The starting design is a 122-residue nanobody set against bacterial citrate lyase acyl carrier protein. Its CDR3 loop runs alongside a target strand, while CDR1 and CDR2 face a neighboring helix.

Target sequence: MNPSKMAVSGSLESSDVMVRVRPAEVLTLEIKSPVLEQYGEAIRETVAEVLADRGVTAAEIELIDRGALDCTIRARLQTALERSID

Starting nanobody: EVQLVESGGGLVQPGGSLRLSCAASGFTISISLSAWYRQAPGKGRELVAGITSGGRIKYADSVKGRFTISRDNAKNTLYLQMNSLRPEDTAVYYCAALVIREGEIDRGTLYWGQGTLVTVSS

Co-folded model of the target and the binder:
Amino acid sequence: MNPSKMAVSGSLESSDVMVRVRPAEVLTLEIKSPVLEQYGEAIRETVAEVLADRGVTAAEIELIDRGALDCTIRARLQTALERSID
Amino acid sequence: EVQLVESGGGLVQPGGSLRLSCAASGFTISISLSAWYRQAPGKGRELVAGITSGGRIKYADSVKGRFTISRDNAKNTLYLQMNSLRPEDTAVYYCAALVIREGEIDRGTLYWGQGTLVTVSS
């Protein structure tokens, strides 16, 4: 289900991730992380899984990771998507 | 340029089978999240099956046990084998891929094919 309004979840604190989602015509994704070189594949796969599971096909999604575990990334993205639905 | 081209749709009787193909160009299918979606008349698009770069597969509950997603990396092609087809499987089927360009910041876009019609009717 696609976002109908802008929403955020998480924080920029250590071991957290801030996720922002906005309505858009095309699904786009931007990921910033200090560990992208080391853990980028796992992060990208976690994000892709949540988007597919929730049927997101059109949205603007930004993640700013500060070293979050994959389970935290999953939770924050799910929460942001839930908050983006009217 | 990124392109996805579906083929293999058609008319089939209930209980029949079809195999859909999605030829990808402009990116490598094996390193992207690839999926099949479908859209019935008057409804939104729904996920049918997805496969990650690591090979992890997910199916919609409505098709689990009947449909099989796969890919052929040598042909850069995604497949959907559809068995035991039912009238409610009638839809336009779309291939989709989340293509991520790695860099200082990873940037991804979900690309779509034009769709192939599957009609299940006696």

Residues are numbered sequentially along each chain, not by an antibody scheme. Every structure and binding outcome here comes from computation rather than experiment.

The binder's Asp106, Gly108 and Leu110 form backbone hydrogen bonds with the target's Ile31, Leu29 and Leu27. Along the helix, binder Glu102 and Asp106 pair with target Arg44, and CDR2 meets the target's acidic Glu45, Glu49 and Asp53. Each variant makes one edit to the working design, meaning the best design so far.

## Glycine at 106

The bar is to bind at least as well as the working design. Does glycine in place of Asp106 clear it?

Result: No, it is predicted to fall far short. Glycine keeps the backbone bond to target Ile31 but gives up the contact with target Leu36 and the salt bridge to target Arg44. The nanobody shifts, and its Lys58 parts from target Asp53. Flexible glycine, with no side chain to brace it, probably leaves CDR3 poorly anchored.

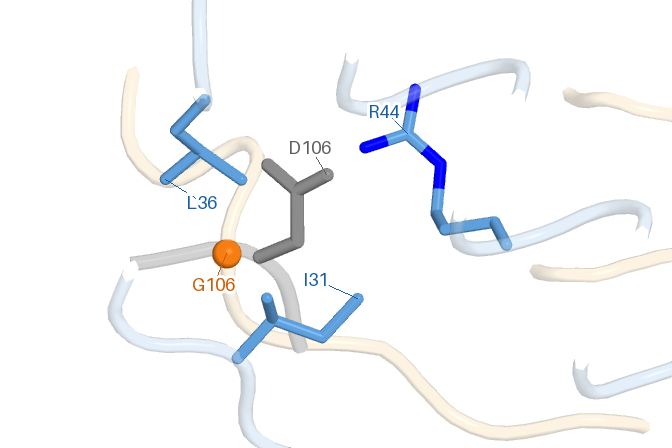
Glycine in place of Asp106 near target Ile31, Leu36 and Arg44, with the old residue gray, the new one orange and the target's residues blue. The close-ups each come from a single predicted structure, whose polar contacts are dashed; a bond that most other predictions lack is treated as absent in the text.

## Tryptophan at 110

If tryptophan in place of Leu110 is the only change, does binding stay the same?

Result: No, predicted binding decreases. The large CDR3 ring stays on target Leu27 and reaches target Leu29, Ala48 and Leu51, but both it and binder Tyr37 lose touch with target Thr57. Making room for such bulk seems to cost more than the new contacts return.

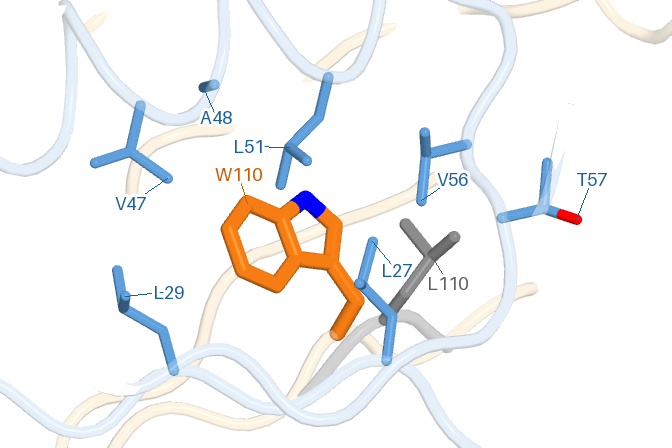
Tryptophan in place of Leu110, among target Leu27, Leu29, Ala48, Leu51 and Thr57.

## Asparagine at 52

What is the effect of asparagine in place of Thr52?

Result: Negative, as modelled. Either CDR2 residue touches and hydrogen-bonds to target Glu45. The differences lie elsewhere, including a lost salt bridge between binder Arg56 and target Glu49. Threonine's compact, branched shape may position the loop better.

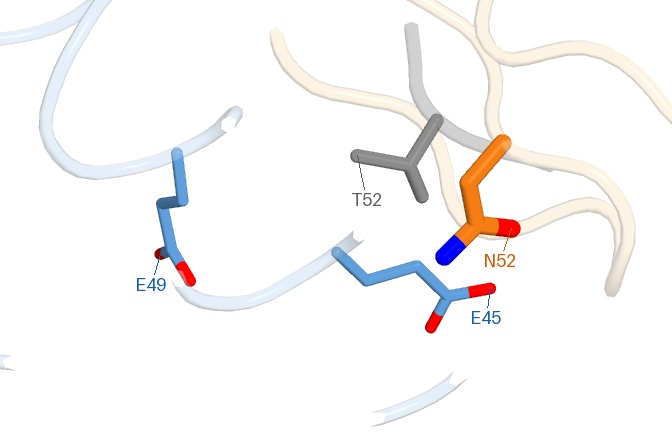
Asparagine in place of Thr52, beside target Glu45 and Glu49.

## Arginine at 102

Does arginine in place of Glu102 measure up to the working design?

Result: Yes, it roughly matches it in predicted binding. A CDR3 salt bridge with target Arg44 becomes a meeting of two positive charges, yet the side chains still touch. That bridge apparently contributes little. A tie is not carried forward, so glutamate stays.

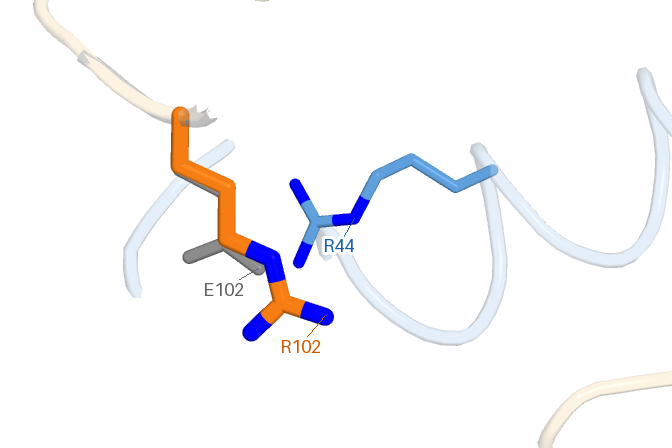
Arginine in place of Glu102, beside target Arg44.

## Phenylalanine at 105

With phenylalanine in place of Ile105, is binding unchanged?

Result: Yes, it is expected to stay about the same. Both CDR3 side chains lie against target Glu30 and Lys32, whose carbon stems can accommodate a hydrophobic neighbor. The ring finds no additional partner, and isoleucine stays.

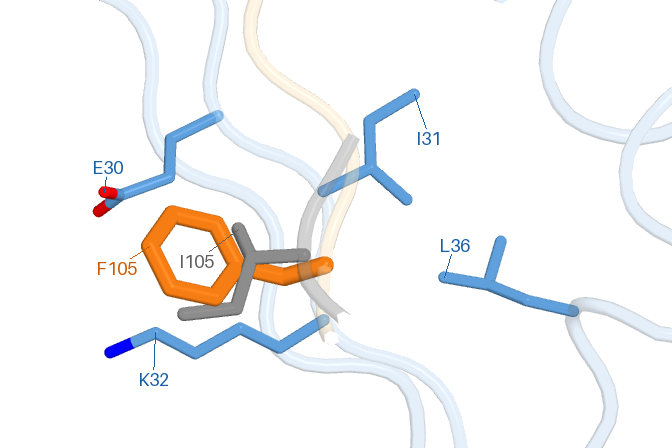
Phenylalanine in place of Ile105, near target Glu30, Ile31, Lys32 and Leu36.

## Asparagine at 106

What effect does asparagine in place of Asp106 have on binding?

Result: Neutral, by prediction, so aspartate stays. Asparagine loses the salt bridge to target Arg44 but keeps the backbone bond to target Ile31 and the contact with target Leu36. Set beside the glycine variant, this suggests that having a side chain of this shape matters more than its charge.

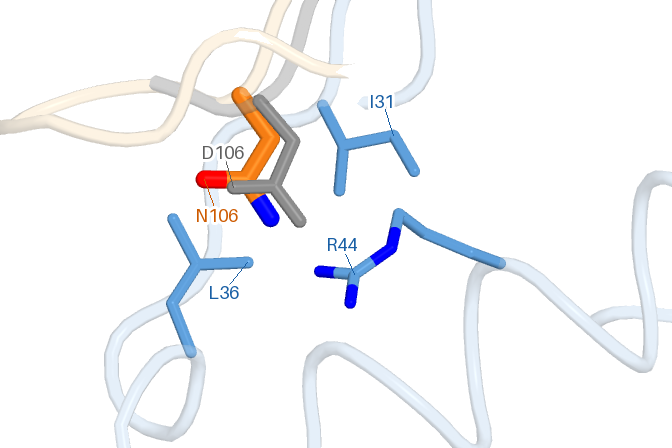
Asparagine in place of Asp106, near target Ile31, Leu36 and Arg44.

## Tyrosine at 100

Is the variant with tyrosine in place of Ile100 at least as good as the working design?

Result: No, its computed binding is far worse. Tyrosine still touches target Arg44 and adds target Leu29, but binder Glu102 loses its hold on that arginine. Since Glu102's salt bridge looks dispensable, crowding of CDR3 by the ring is a likelier cause than the lost charge pair alone.

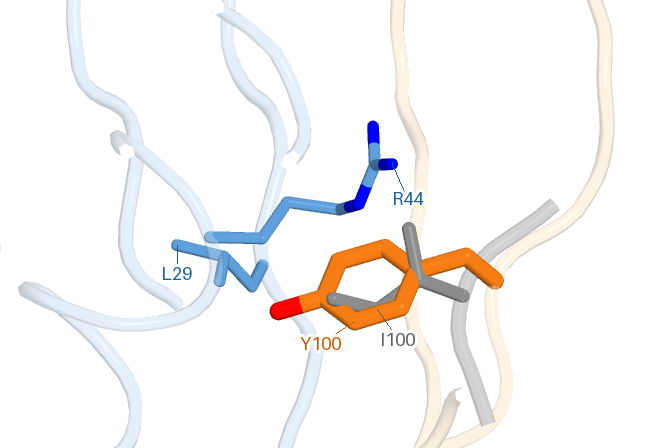
Tyrosine in place of Ile100, near target Leu29 and Arg44.

## Methionine at 110

If methionine in place of Leu110 is the sole difference, does binding hold steady?

Result: No, predicted binding increases, and this variant becomes the working design. Methionine keeps the backbone bond and packing with target Leu27 while letting go of target Thr57, and binder Thr52 now reaches target Ala48. A flexible, unbranched chain may settle here more easily than leucine or bulky tryptophan.

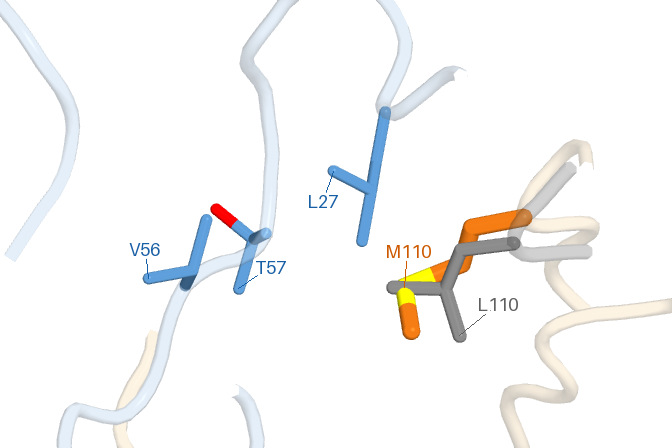
Methionine in place of Leu110, near target Leu27, Val56 and Thr57.

## Threonine at 105

How does threonine in place of Ile105 affect binding?

Result: Negatively, in the prediction. Threonine still meets target Glu30 and Lys32, but binder Leu33 and Thr52 come away from target Ala48 as CDR2 forms hydrogen bonds with target Glu41. Given that phenylalanine is tolerated, this position may need a larger, greasier side chain to keep the nanobody seated.

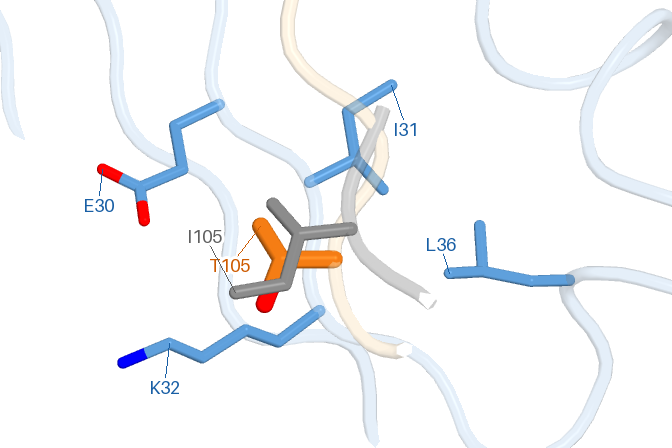
Threonine in place of Ile105, near target Glu30, Ile31, Lys32 and Leu36.

## Arginine at 102, with Met110

Now that the working design carries Met110, does arginine in place of Glu102 clear the bar?

Result: Yes, modelled binding is about level. Arginine trades the salt bridge with target Arg44 for one with target Glu41, while still lying against Arg44. Attraction and repulsion may roughly cancel, and the edit is not kept.

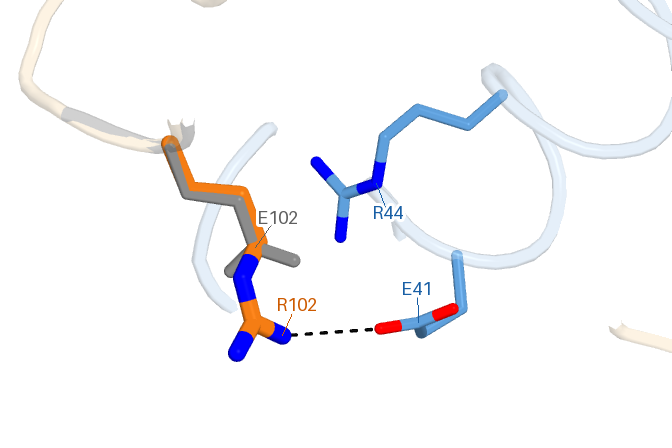
Arginine in place of Glu102, near target Glu41 and Arg44.

## Lysine at 107

Does binding remain the same with lysine in place of Arg107?

Result: Yes, the prediction is essentially unchanged. Lysine rests against target Glu30 without arginine's salt bridge, and its CDR3 neighbor Ile105 loses contact with that glutamate. This charge pair also seems optional. Arginine stays.

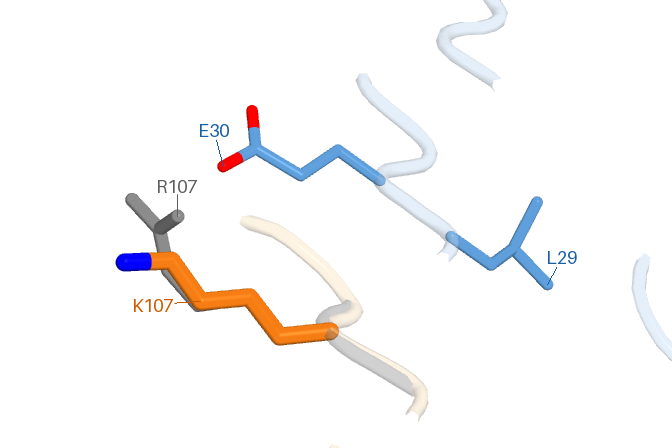
Lysine in place of Arg107, beside target Leu29 and Glu30.

## Alanine at 53

What is the effect of alanine in place of Ser53?

Result: Positive for predicted binding, so Ala53 joins Met110 in the working design. Serine in this CDR2 position hydrogen-bonds to target Glu45, whereas alanine only grazes it. Binder Leu33 also loses contact with target Ala52. These contacts do not explain the gain.

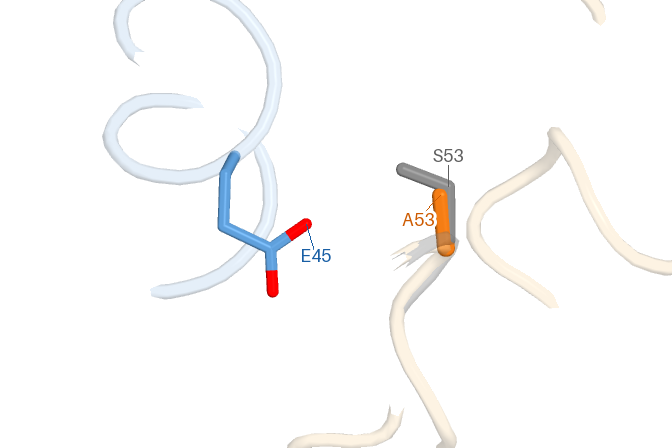
Alanine in place of Ser53, beside target Glu45.

## Arginine at 102, with Ala53 and Met110

Does arginine in place of Glu102 keep up with this updated working design?

Result: Yes, it is computed to bind about equally well. Arginine again lies against target Arg44, replacing a salt bridge with neighboring like charges. One reading is that water screens the charges at this spot. Glutamate stays.

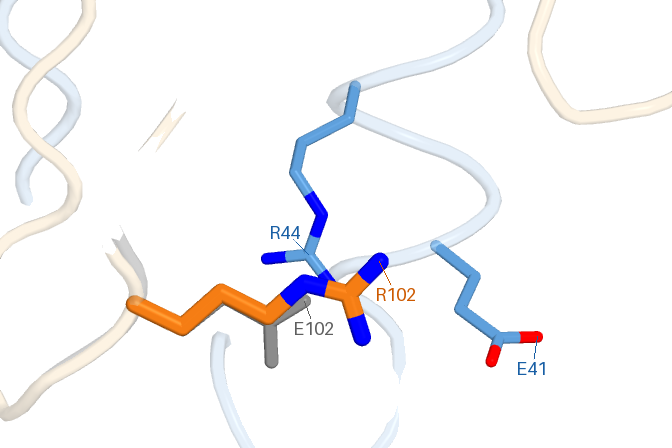
Arginine in place of Glu102, with target Glu41 and Arg44.

## Proline at 104

If proline in place of Glu104 is the only edit, does binding stay put?

Result: Yes, expected binding is about the same, and the edit is left behind. Both residues merely brush target Leu36. This part of CDR3 appears to accept proline's rigidity without profiting from it.

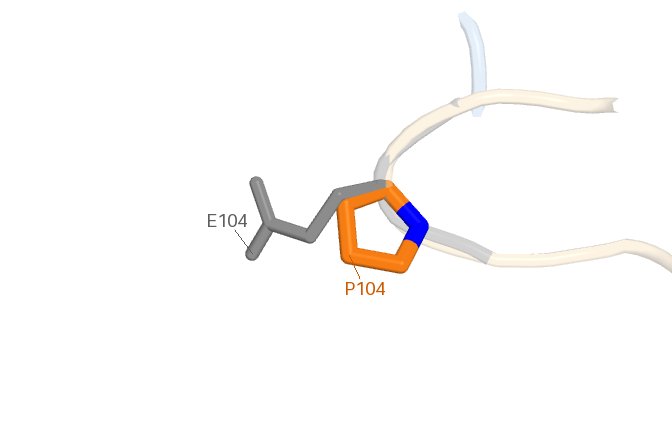
Proline in place of Glu104, with no target residue near enough to show.

## Serine at 55

What is the effect of serine in place of Gly55?

Result: Neutral, as predicted. Glycine skims target Glu45, and serine finds no lasting partner, so this CDR2 position looks peripheral. Binder Leu33 regains contact with target Ala52 to no evident benefit, and glycine stays.

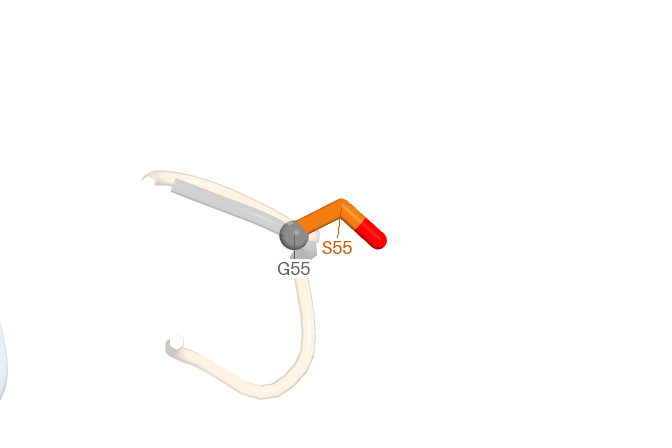
Serine in place of Gly55, with no target residue close enough to appear.

## Arginine at 33

Does arginine in place of Leu33 at least equal the working design?

Result: No, its predicted binding falls short. This CDR1 arginine still touches target Ala48 and forms salt bridges with target Glu41 and Glu45, but also approaches the target's positive Arg44. Meanwhile, binder Tyr37 loses a hydrogen bond to the backbone of target Val56, and binder Thr52 leaves target Ala48. Repulsion and a disturbed fit probably outweigh the new bridges.

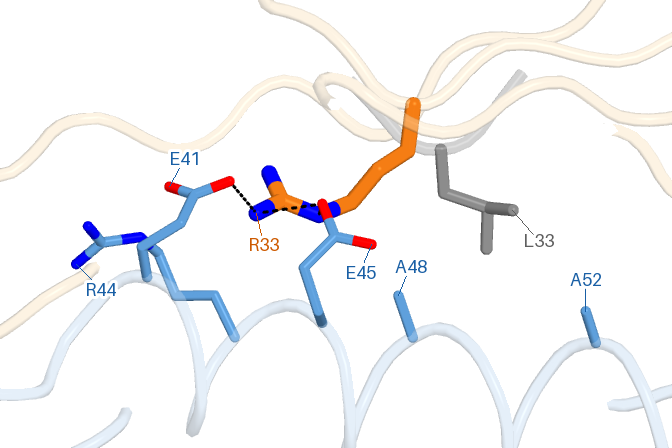
Arginine in place of Leu33, among target Glu41, Arg44, Glu45, Ala48 and Ala52.

## What this target wants

The best design overall has methionine in place of Leu110 and alanine in place of Ser53. It is predicted to bind better than the starting nanobody, and its interface is modelled with confidence.

Final nanobody: EVQLVESGGGLVQPGGSLRLSCAASGFTISISLSAWYRQAPGKGRELVAGITAGGRIKYADSVKGRFTISRDNAKNTLYLQMNSLRPEDTAVYYCAALVIREGEIDRGTMYWGQGTLVTVSS

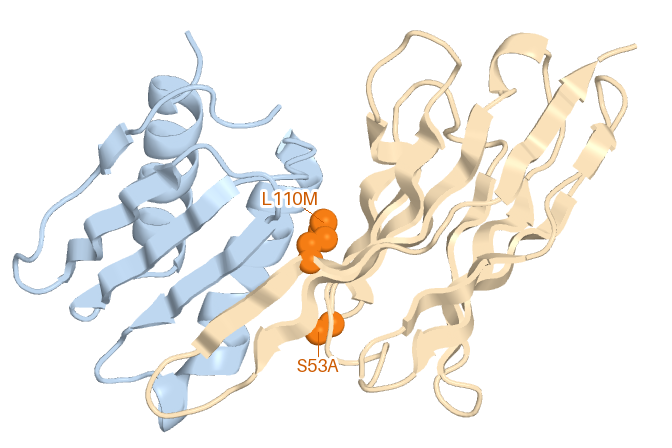
The final complex, with the target pale blue, the binder pale orange and the side chains that differ from the start as orange spheres.

The predictions favor a CDR3 that pairs with the target strand through the backbones of binder positions 106, 108 and 110. Position 106 does well with aspartate or asparagine against target Leu36, and 110 with flexible methionine against target Leu27. Hydrophobic residues also suit other binder positions: isoleucine at 100, isoleucine or phenylalanine at 105, and leucine at 33. On the helix side, the favored CDR2 has Thr52 against target Glu45, a small alanine at 53, and Arg56 paired with target Glu49.

The same predictions argue against glycine at binder position 106, large aromatic rings at 100 or 110, threonine at 105, asparagine at 52 and arginine at 33. The salt bridges from binder positions 102, 106 and 107 can each be given up singly at little predicted cost, so this target appears to reward side chains that fit more than extra charge pairs.